# Side-chain changes in a minibinder against UPF0235 protein GL4_0443

The target is UPF0235 protein GL4_0443 from Hyphomicrobiaceae.

Target sequence: MGESAQRPRAPQLKIRQTENGVAIAVRLTPKAARDAVEGIEEFGGDTVLKARVRAVPENGKANAALEALIAKWLDVPRSTVSVIQGAKARIKIVAIDGSAIGLSALVATRLTEFLKSDS

Starting binder sequence: NLSEREQRAHIRRFKKYRAKFPDVAPIYSKAIAMAEAAPPGDLDRVLAEVVRSLADGLYAHRLRRRAARQ

Folding the sequences together gives this model.
């Protein structure tokens, strides 16, 4: 196996396999000026996706907007994306249904958008 | 298991990102080579290795950028 078992644990976005796909942790800022995925950040010893939505936090509106934003960001059907934990918390767990390994590859690829400096 | 259609979609996406993000192009070139070389019926295993390779390479790139900014 080519994995470096002796390196310190790397802070990477947590992509957890589920029975139906994957789940990721997202720190959500509601009532923002625009809907956007903004990259990853460290929070409480974990690495989370950072996102913002215009929607207000009340009545599930911010959660629904986050689901739509993630679906658009990954180019997956809206119906495959749901907030499954943290409905009233700043850190949400967002599930995405589908092939777990395919979705992991897709998320890893999309994160390139935030790690590259523009030339 | 992923279908051949899904394999081609991942490779197409890797090529698109390689062209768009030259600073990490070698990471994507490795991913493309691994995915194109995958034996029939072995794509899931190969993609798992690709995901690890992408995650490690992008993480290393992020660390280099953070160090350069300090």
């Amino acid at each position: 196996m080519g994995e470096s078992a002796q390196r310190p644990r790397a802070p990477q976005l947590k992509i957890r396999q589920t029975e139906n796909g994957v789940a990721i942790a997202v720190r959500l800022t509601p009532k923002a000026a625009r809907d956007a995925v903004e990259g990853i950040e460290e929070f409480g010893g974990d690495t989370v996706l950072k996102a913002r939505v215009r929607a207000v936090p009340e009545n599930g509106k911010a959660n629904a907007a986050l689901e739509a934003l993630i679906a658009k960001w990954l180019d997956v059907p809206r119906s495959t994306v749901s907030v499954i934990q943290g409905a009233k918390a700043r850190i949400k767990i967002v599930a995405i249904d589908g092939s777990a390994i395919g979705l992991s590859a897709l998320v890893a690829t999309r994160l390139t958008e935030f790690l590259k400096s523009d030339s | 298991n992923l279908s051949e259609r899904e394999q081609r979609a991942h490779i197409r996406r890797f090529k698109k990102y390689r062209a768009k993000f030259p600073d990490v192009a070698p990471i994507y070139s490795k991913a493309i080579a691994m995915a194109e070389a995958a034996p029939p019926g072995d794509l899931d295993r190969v993609l798992a290795e690709v995901v690890r390779s992408l995650a490690d390479g992008l993480y290393a790139h992020r660390l280099r950028r953070r160090a350069a900014r300090q």

Nothing here comes from an assay: all structures and effects on binding are computed predictions.

## Design 1: F21D and R65A

Binder loop residue F21 rests against target T112 and E113, while R65, in helix 3, grazes target L115 and K116. Introducing F21D and R65A sharply lowers predicted affinity, so the starting binder remains the parent sequence. The variant cannot be placed reliably. Trading a ring for a carboxylate beside target E113 is a plausible cause, though R65A may contribute.

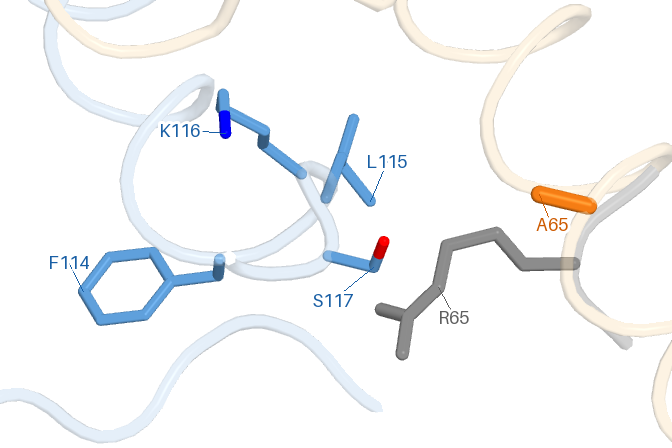
R65A near target F114, L115, K116 and S117, with the old side chain gray, the new one orange and the target's residues blue. Only one of the repeated predictions is pictured each time, with dashes for its possible hydrogen bonds; some don't hold up in repeat predictions, and the text doesn't count them.

## Design 2: R13P

R13, in binder helix 1, lies against target L106 and T109, near the like-charged R110. The predicted verdict on R13P is a severely impaired binder. Proline only brushes target T109, and the binder shifts, bringing its F14 onto target A105 and T109. Proline probably both distorts the helix and removes useful packing.

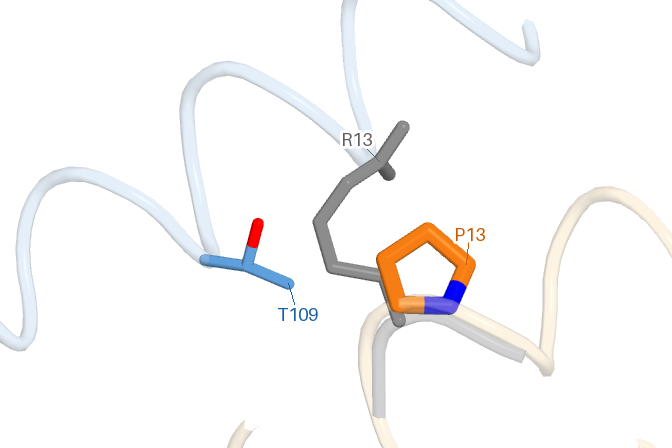
R13P beside target T109.

## Design 3: R13Q and D23T

R13Q replaces the same arginine over target L106 and T109, and D23T alters a loop residue that skims target K116. With these mutations, computed affinity drops steeply. No dependable pose emerges. Arginine's long chain may matter more than relief of its repulsion with target R110, but D23T confounds that reading.

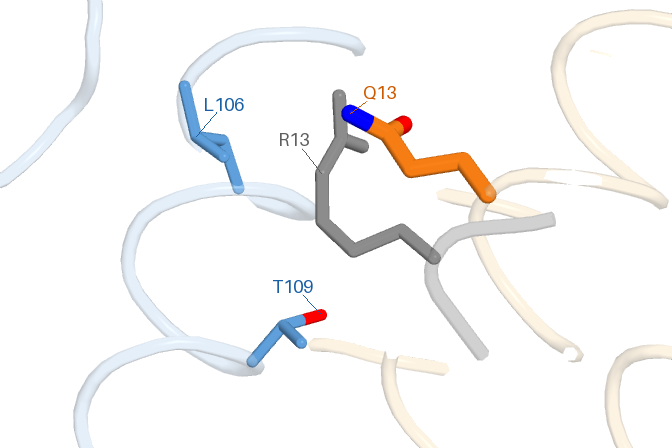
R13Q with target L106 and T109.

## Design 4: F21M and R62L

F21M changes the loop ring that covers target T112 and E113; R62L changes a helix 3 arginine lying against target L115. The modelled affinity trails that of the parent sequence by a wide margin. The binding geometry is unresolved, but hydrophobicity alone seems insufficient at one or both positions.

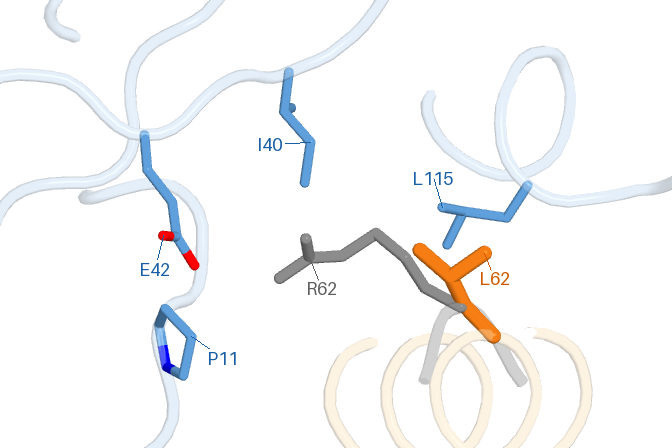
R62L with target P11, I40, E42 and L115.

## Design 5: L54Y

L54, in binder helix 3, sits against target A108. L54Y is predicted to be strongly affinity-lowering, and the variant finds no convincing fit. A residue facing alanine comes close to the target's helical backbone, so there is probably little room for a tyrosine ring.

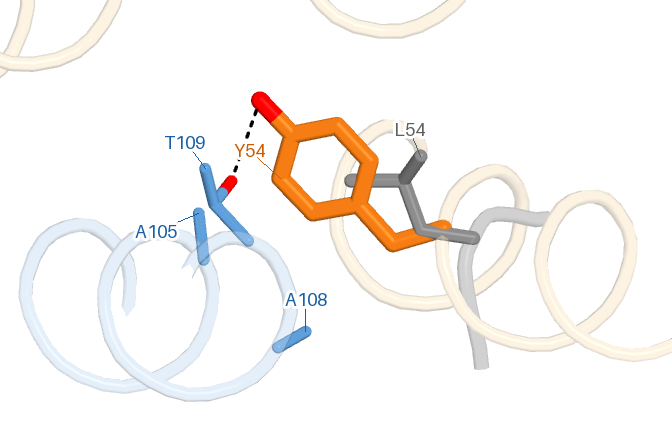
L54Y facing target A105, A108 and T109.

## Design 6: A55T

Next along binder helix 3, A55 just reaches target Q12. For A55T, the computed binding verdict is favorable, and the mutation joins the parent sequence. Threonine lightly touches target Q12 and A108. Elsewhere, binder V51, L63 and R66 gain packing against target I101, R9 and A10, respectively, while binder Y28 loses its hydrogen bond to the target T109 backbone. The modest extra bulk may help by reseating helix 3.

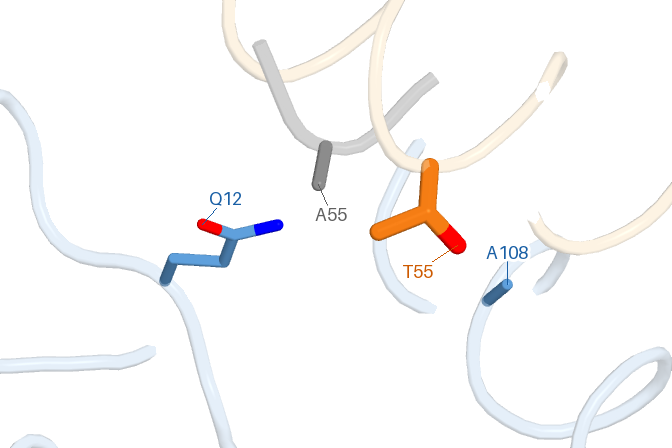
A55T with target Q12 and A108.

## Design 7: F21N

The binder's loop phenylalanine, over target T112 and E113, now changes alone. Introducing F21N greatly lowers expected affinity relative to the A55T parent sequence. There is no trustworthy pose, but a small polar amide presumably cannot replace the ring's broad packing surface.

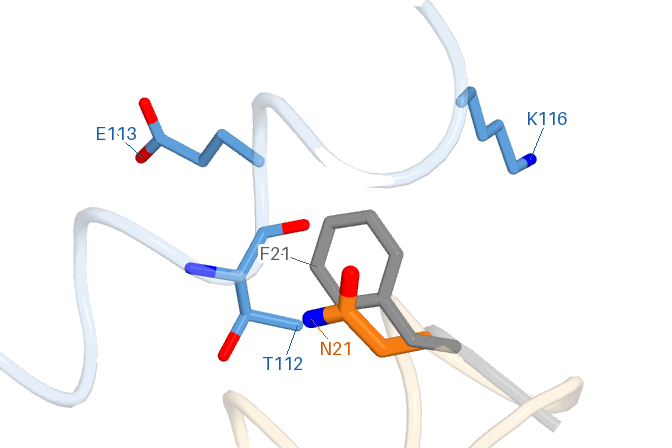
F21N near target T112, E113 and K116.

## Design 8: Y28N and R62W

Y28, in binder helix 2, contacts target T109 and hydrogen-bonds to T112. Binder R62 meets target L115 and forms a salt bridge with D118. The Y28N and R62W variant is modelled as a much poorer binder, with no settled placement. Losing the ring, losing the charge or adding tryptophan's bulk could each be responsible.

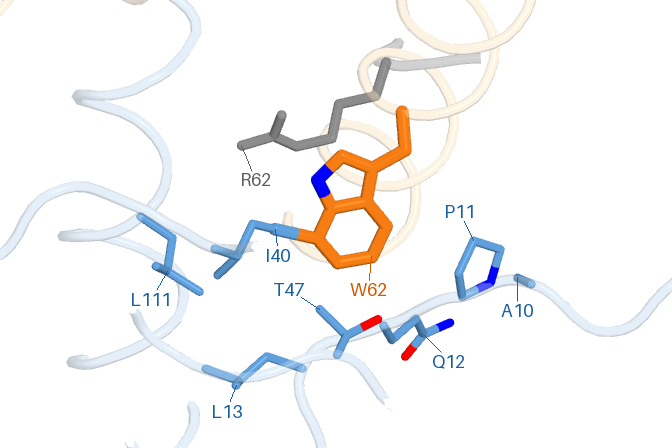
R62W among target A10, P11, Q12, L13, I40, T47 and L111.

## Design 9: V51W

V51, in binder helix 3, nestles among target I101, S104 and A105. Where V51W is made, predicted affinity falls a long way. The complex is poorly defined, most likely because an indole overfills a space suited to valine.

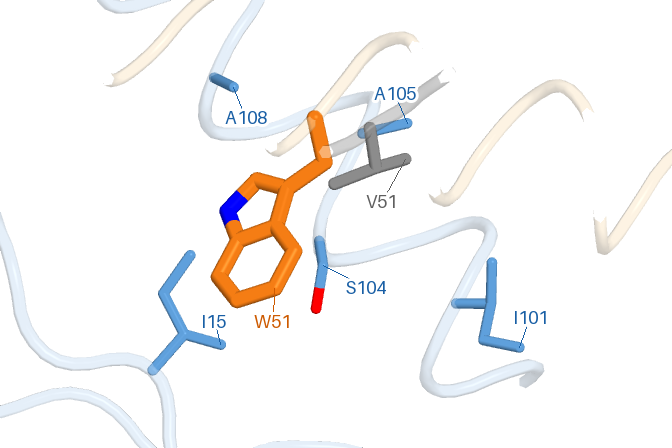
V51W with target I15, I101, S104, A105 and A108.

## Design 10: D56S and R66E

In binder helix 3, D56 has no persistent partner, while R66 leans on target A10 and P11. The affinity computed for D56S with R66E is far below that of the parent sequence. Neither new residue holds a contact, and binder R62 loses its salt bridge to target D118. Charge reversal near that aspartate may be costly, although D56S is not cleared.

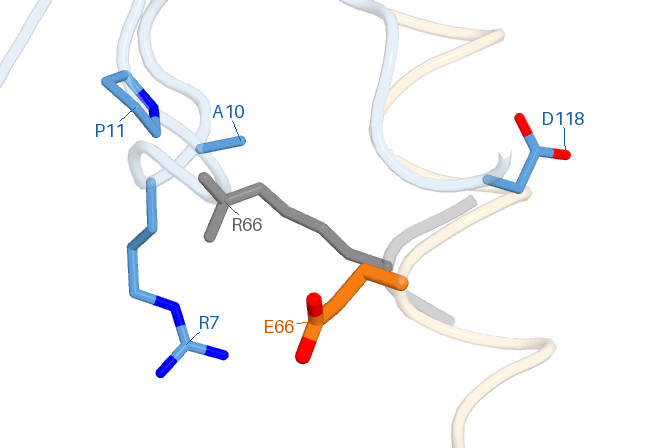
R66E with target R7, A10, P11 and D118.

## Design 11: Y28L and L47W

Y28L removes the helix 2 ring and hydroxyl facing target T109 and T112, and L47W enlarges a helix 3 residue touching target I101. The pair is predicted to weaken binding severely, and its pose is uncertain. A lost hydrogen bond and crowding around target I101 are both reasonable suspects.

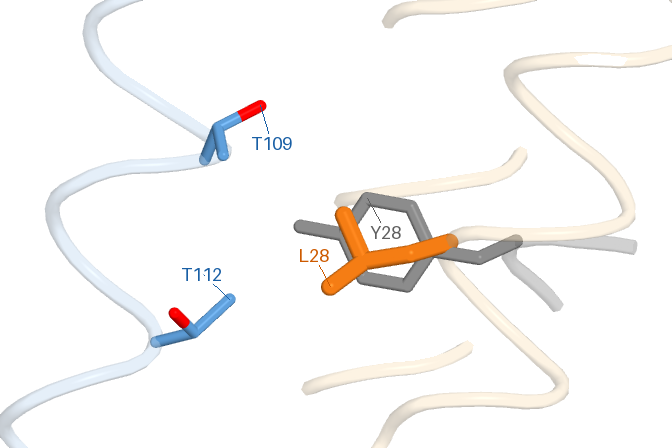
Y28L opposite target T109 and T112.

## Design 12: Y28H

Y28H puts a smaller polar ring where tyrosine engages target T109 and T112. Here the modelled binding verdict is very unfavorable. Histidine hydrogen-bonds to target K116 instead, the binder moves, and its F21 leaves target T112 and E113. Tyrosine's reach apparently helps hold this region in register.

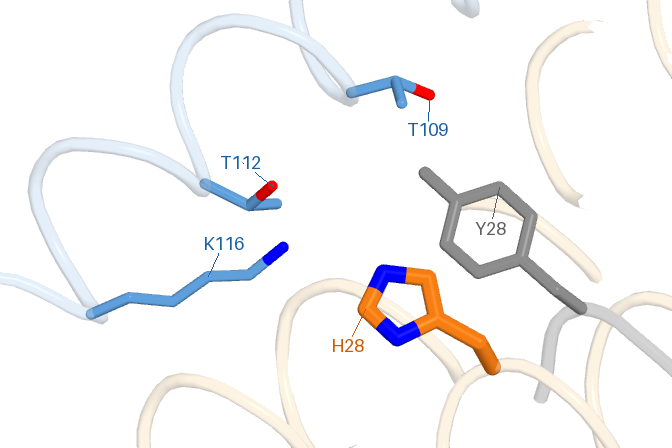
Y28H with target T109, T112 and K116.

## Design 13: G57E and L63D

In binder helix 3, G57 makes no lasting target contact, and L63 lies against target R9 and A10. Introducing G57E and L63D lowers predicted affinity drastically. Binder D63 forms a salt bridge with target R7 and binder E57 finds no partner, while binder R13 and Y17 lose packing on target T109 and T112, respectively. Glutamate might disturb the binder's own helix packing, but the contacts do not establish a cause.

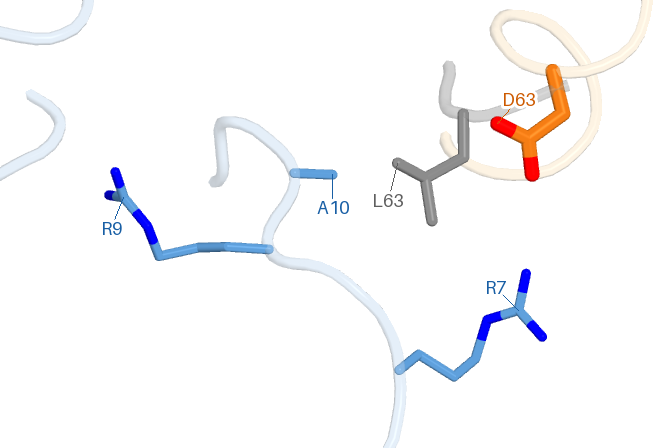
L63D near target R7, R9 and A10.

## Design 14: L2N and R62K

Binder loop residue L2 skims target S99, I101 and G102; binder R62 engages target L115 and D118. With L2N and R62K, the computed verdict is a heavily impaired binder. Asparagine has no stable contact, and lysine keeps target L115 but loses the salt bridge. Positive charge alone may not replace arginine, though L2N could share the blame.

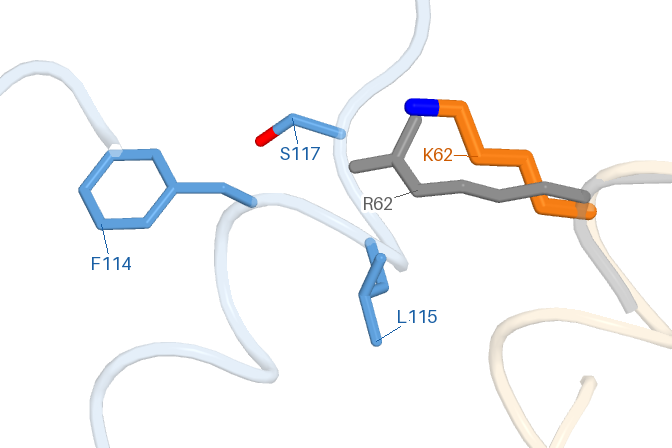
R62K with target F114, L115 and S117.

## Design 15: R62K and R69H

R62K again replaces the arginine at target L115 and D118, now with R69H, where a helix 3 arginine hydrogen-bonds to the target D118 backbone. With this pair, expected affinity plainly declines. Lysine only grazes target L115, and histidine only grazes D118, suggesting that the end of the binder helix loses its grip.

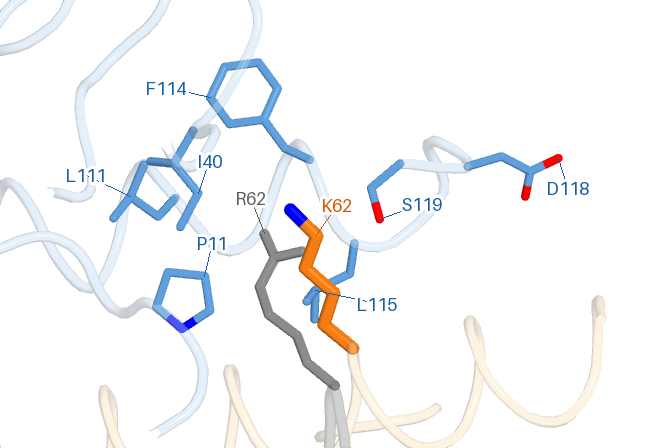
R62K amid target P11, I40, L111, F114, L115, D118 and S119.

## Design 16: L63D and Q70T

L63D again replaces the helix 3 leucine against target R9 and A10, while Q70T changes the binder's last residue, which has no regular partner. The predicted affinity exceeds that of the parent sequence, and both mutations are carried forward with A55T.

Binder D63 now forms a salt bridge with target R9, and binder D56 gains a hydrogen bond to target Q12, although binder Y17 loses its bond to target E113. T70 stays free. Charge pairing with the target's basic loop is the likeliest explanation, and it casts suspicion on G57E in design 13, but neither design isolates L63D.

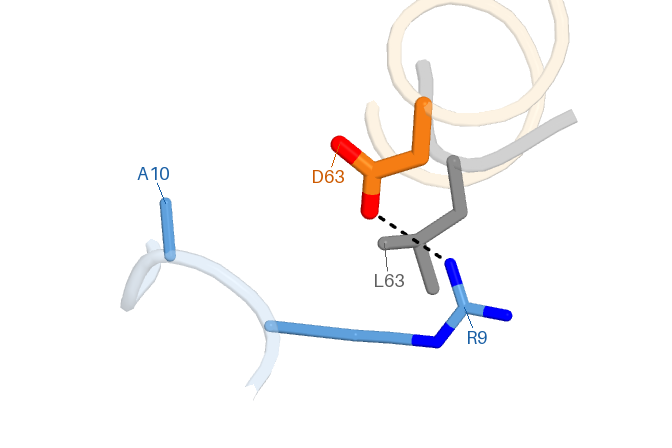
L63D beside target R9 and A10.

## Design 17: Y17S and L58Y

Y17, in binder helix 1, covers target T109 and hydrogen-bonds to R110. Binder L58, in helix 3, meets target T112 and L115. Against the new parent sequence, Y17S with L58Y is modelled as strongly affinity-lowering. No reliable arrangement is found; serine may leave a gap, while the new tyrosine may crowd the target helix.

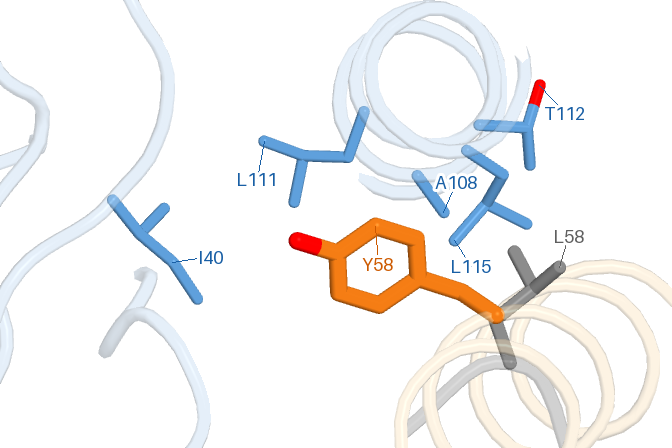
L58Y with target I40, A108, L111, T112 and L115.

## Design 18: F21Y and R62K

F21Y adds a hydroxyl to the loop ring contacting target T112, E113 and K116, and R62K replaces the arginine against target L115 and D118. The predicted binding verdict is decidedly unfavorable, by a large margin. Tyrosine no longer packs against target K116, nor lysine against D118. Even conservative mutations seem to upset this region, though their separate costs are unknown.

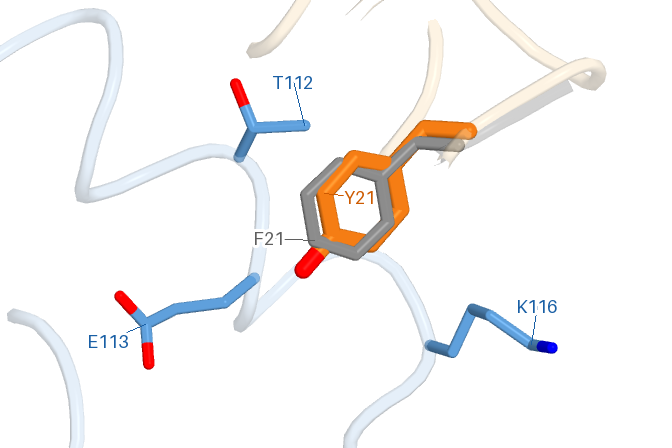
F21Y with target T112, E113 and K116.

## The binder with A55T, L63D and Q70T

Design 16 ranks highest overall. It is predicted to bind far better than the starting binder, with a confidently modelled interface.

Final sequence: NLSEREQRAHIRRFKKYRAKFPDVAPIYSKAIAMAEAAPPGDLDRVLAEVVRSLTDGLYAHRDRRRAART

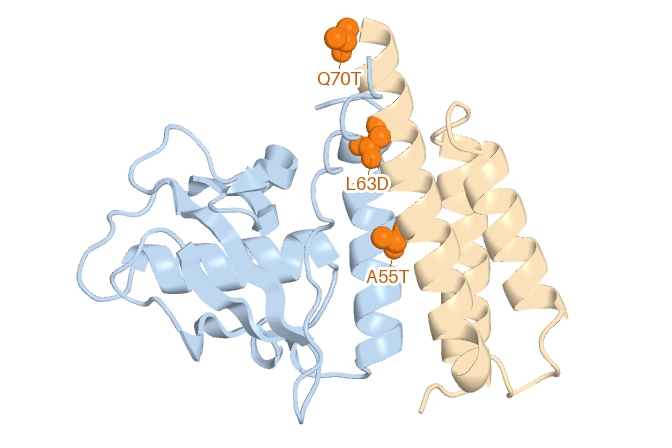
The whole final complex, with the target pale blue, the binder pale orange and the side chains changed by A55T, L63D and Q70T as orange spheres.

## What this target wants from a binder

The predictions favor close packing along the target helix from I101 to K116. On the binder, that means a long arginine at 13, phenylalanine at 21 and a hydrogen-bonding tyrosine at 28, with aliphatic V51 and L54 and a small threonine at 55. Binder Y17, L47 and L58 also look worth keeping, although that evidence comes from paired mutations.

Around this core, the predictions favor complementary charges, again on paired evidence: an aspartate at binder position 63 facing target R9, and arginines at 62, 66 and 69 near target D118. They argue against proline in binder helix 1, small polar replacements for the interface aromatics, lysine as a stand-in for R62, and large rings where helix 3 runs close to the target.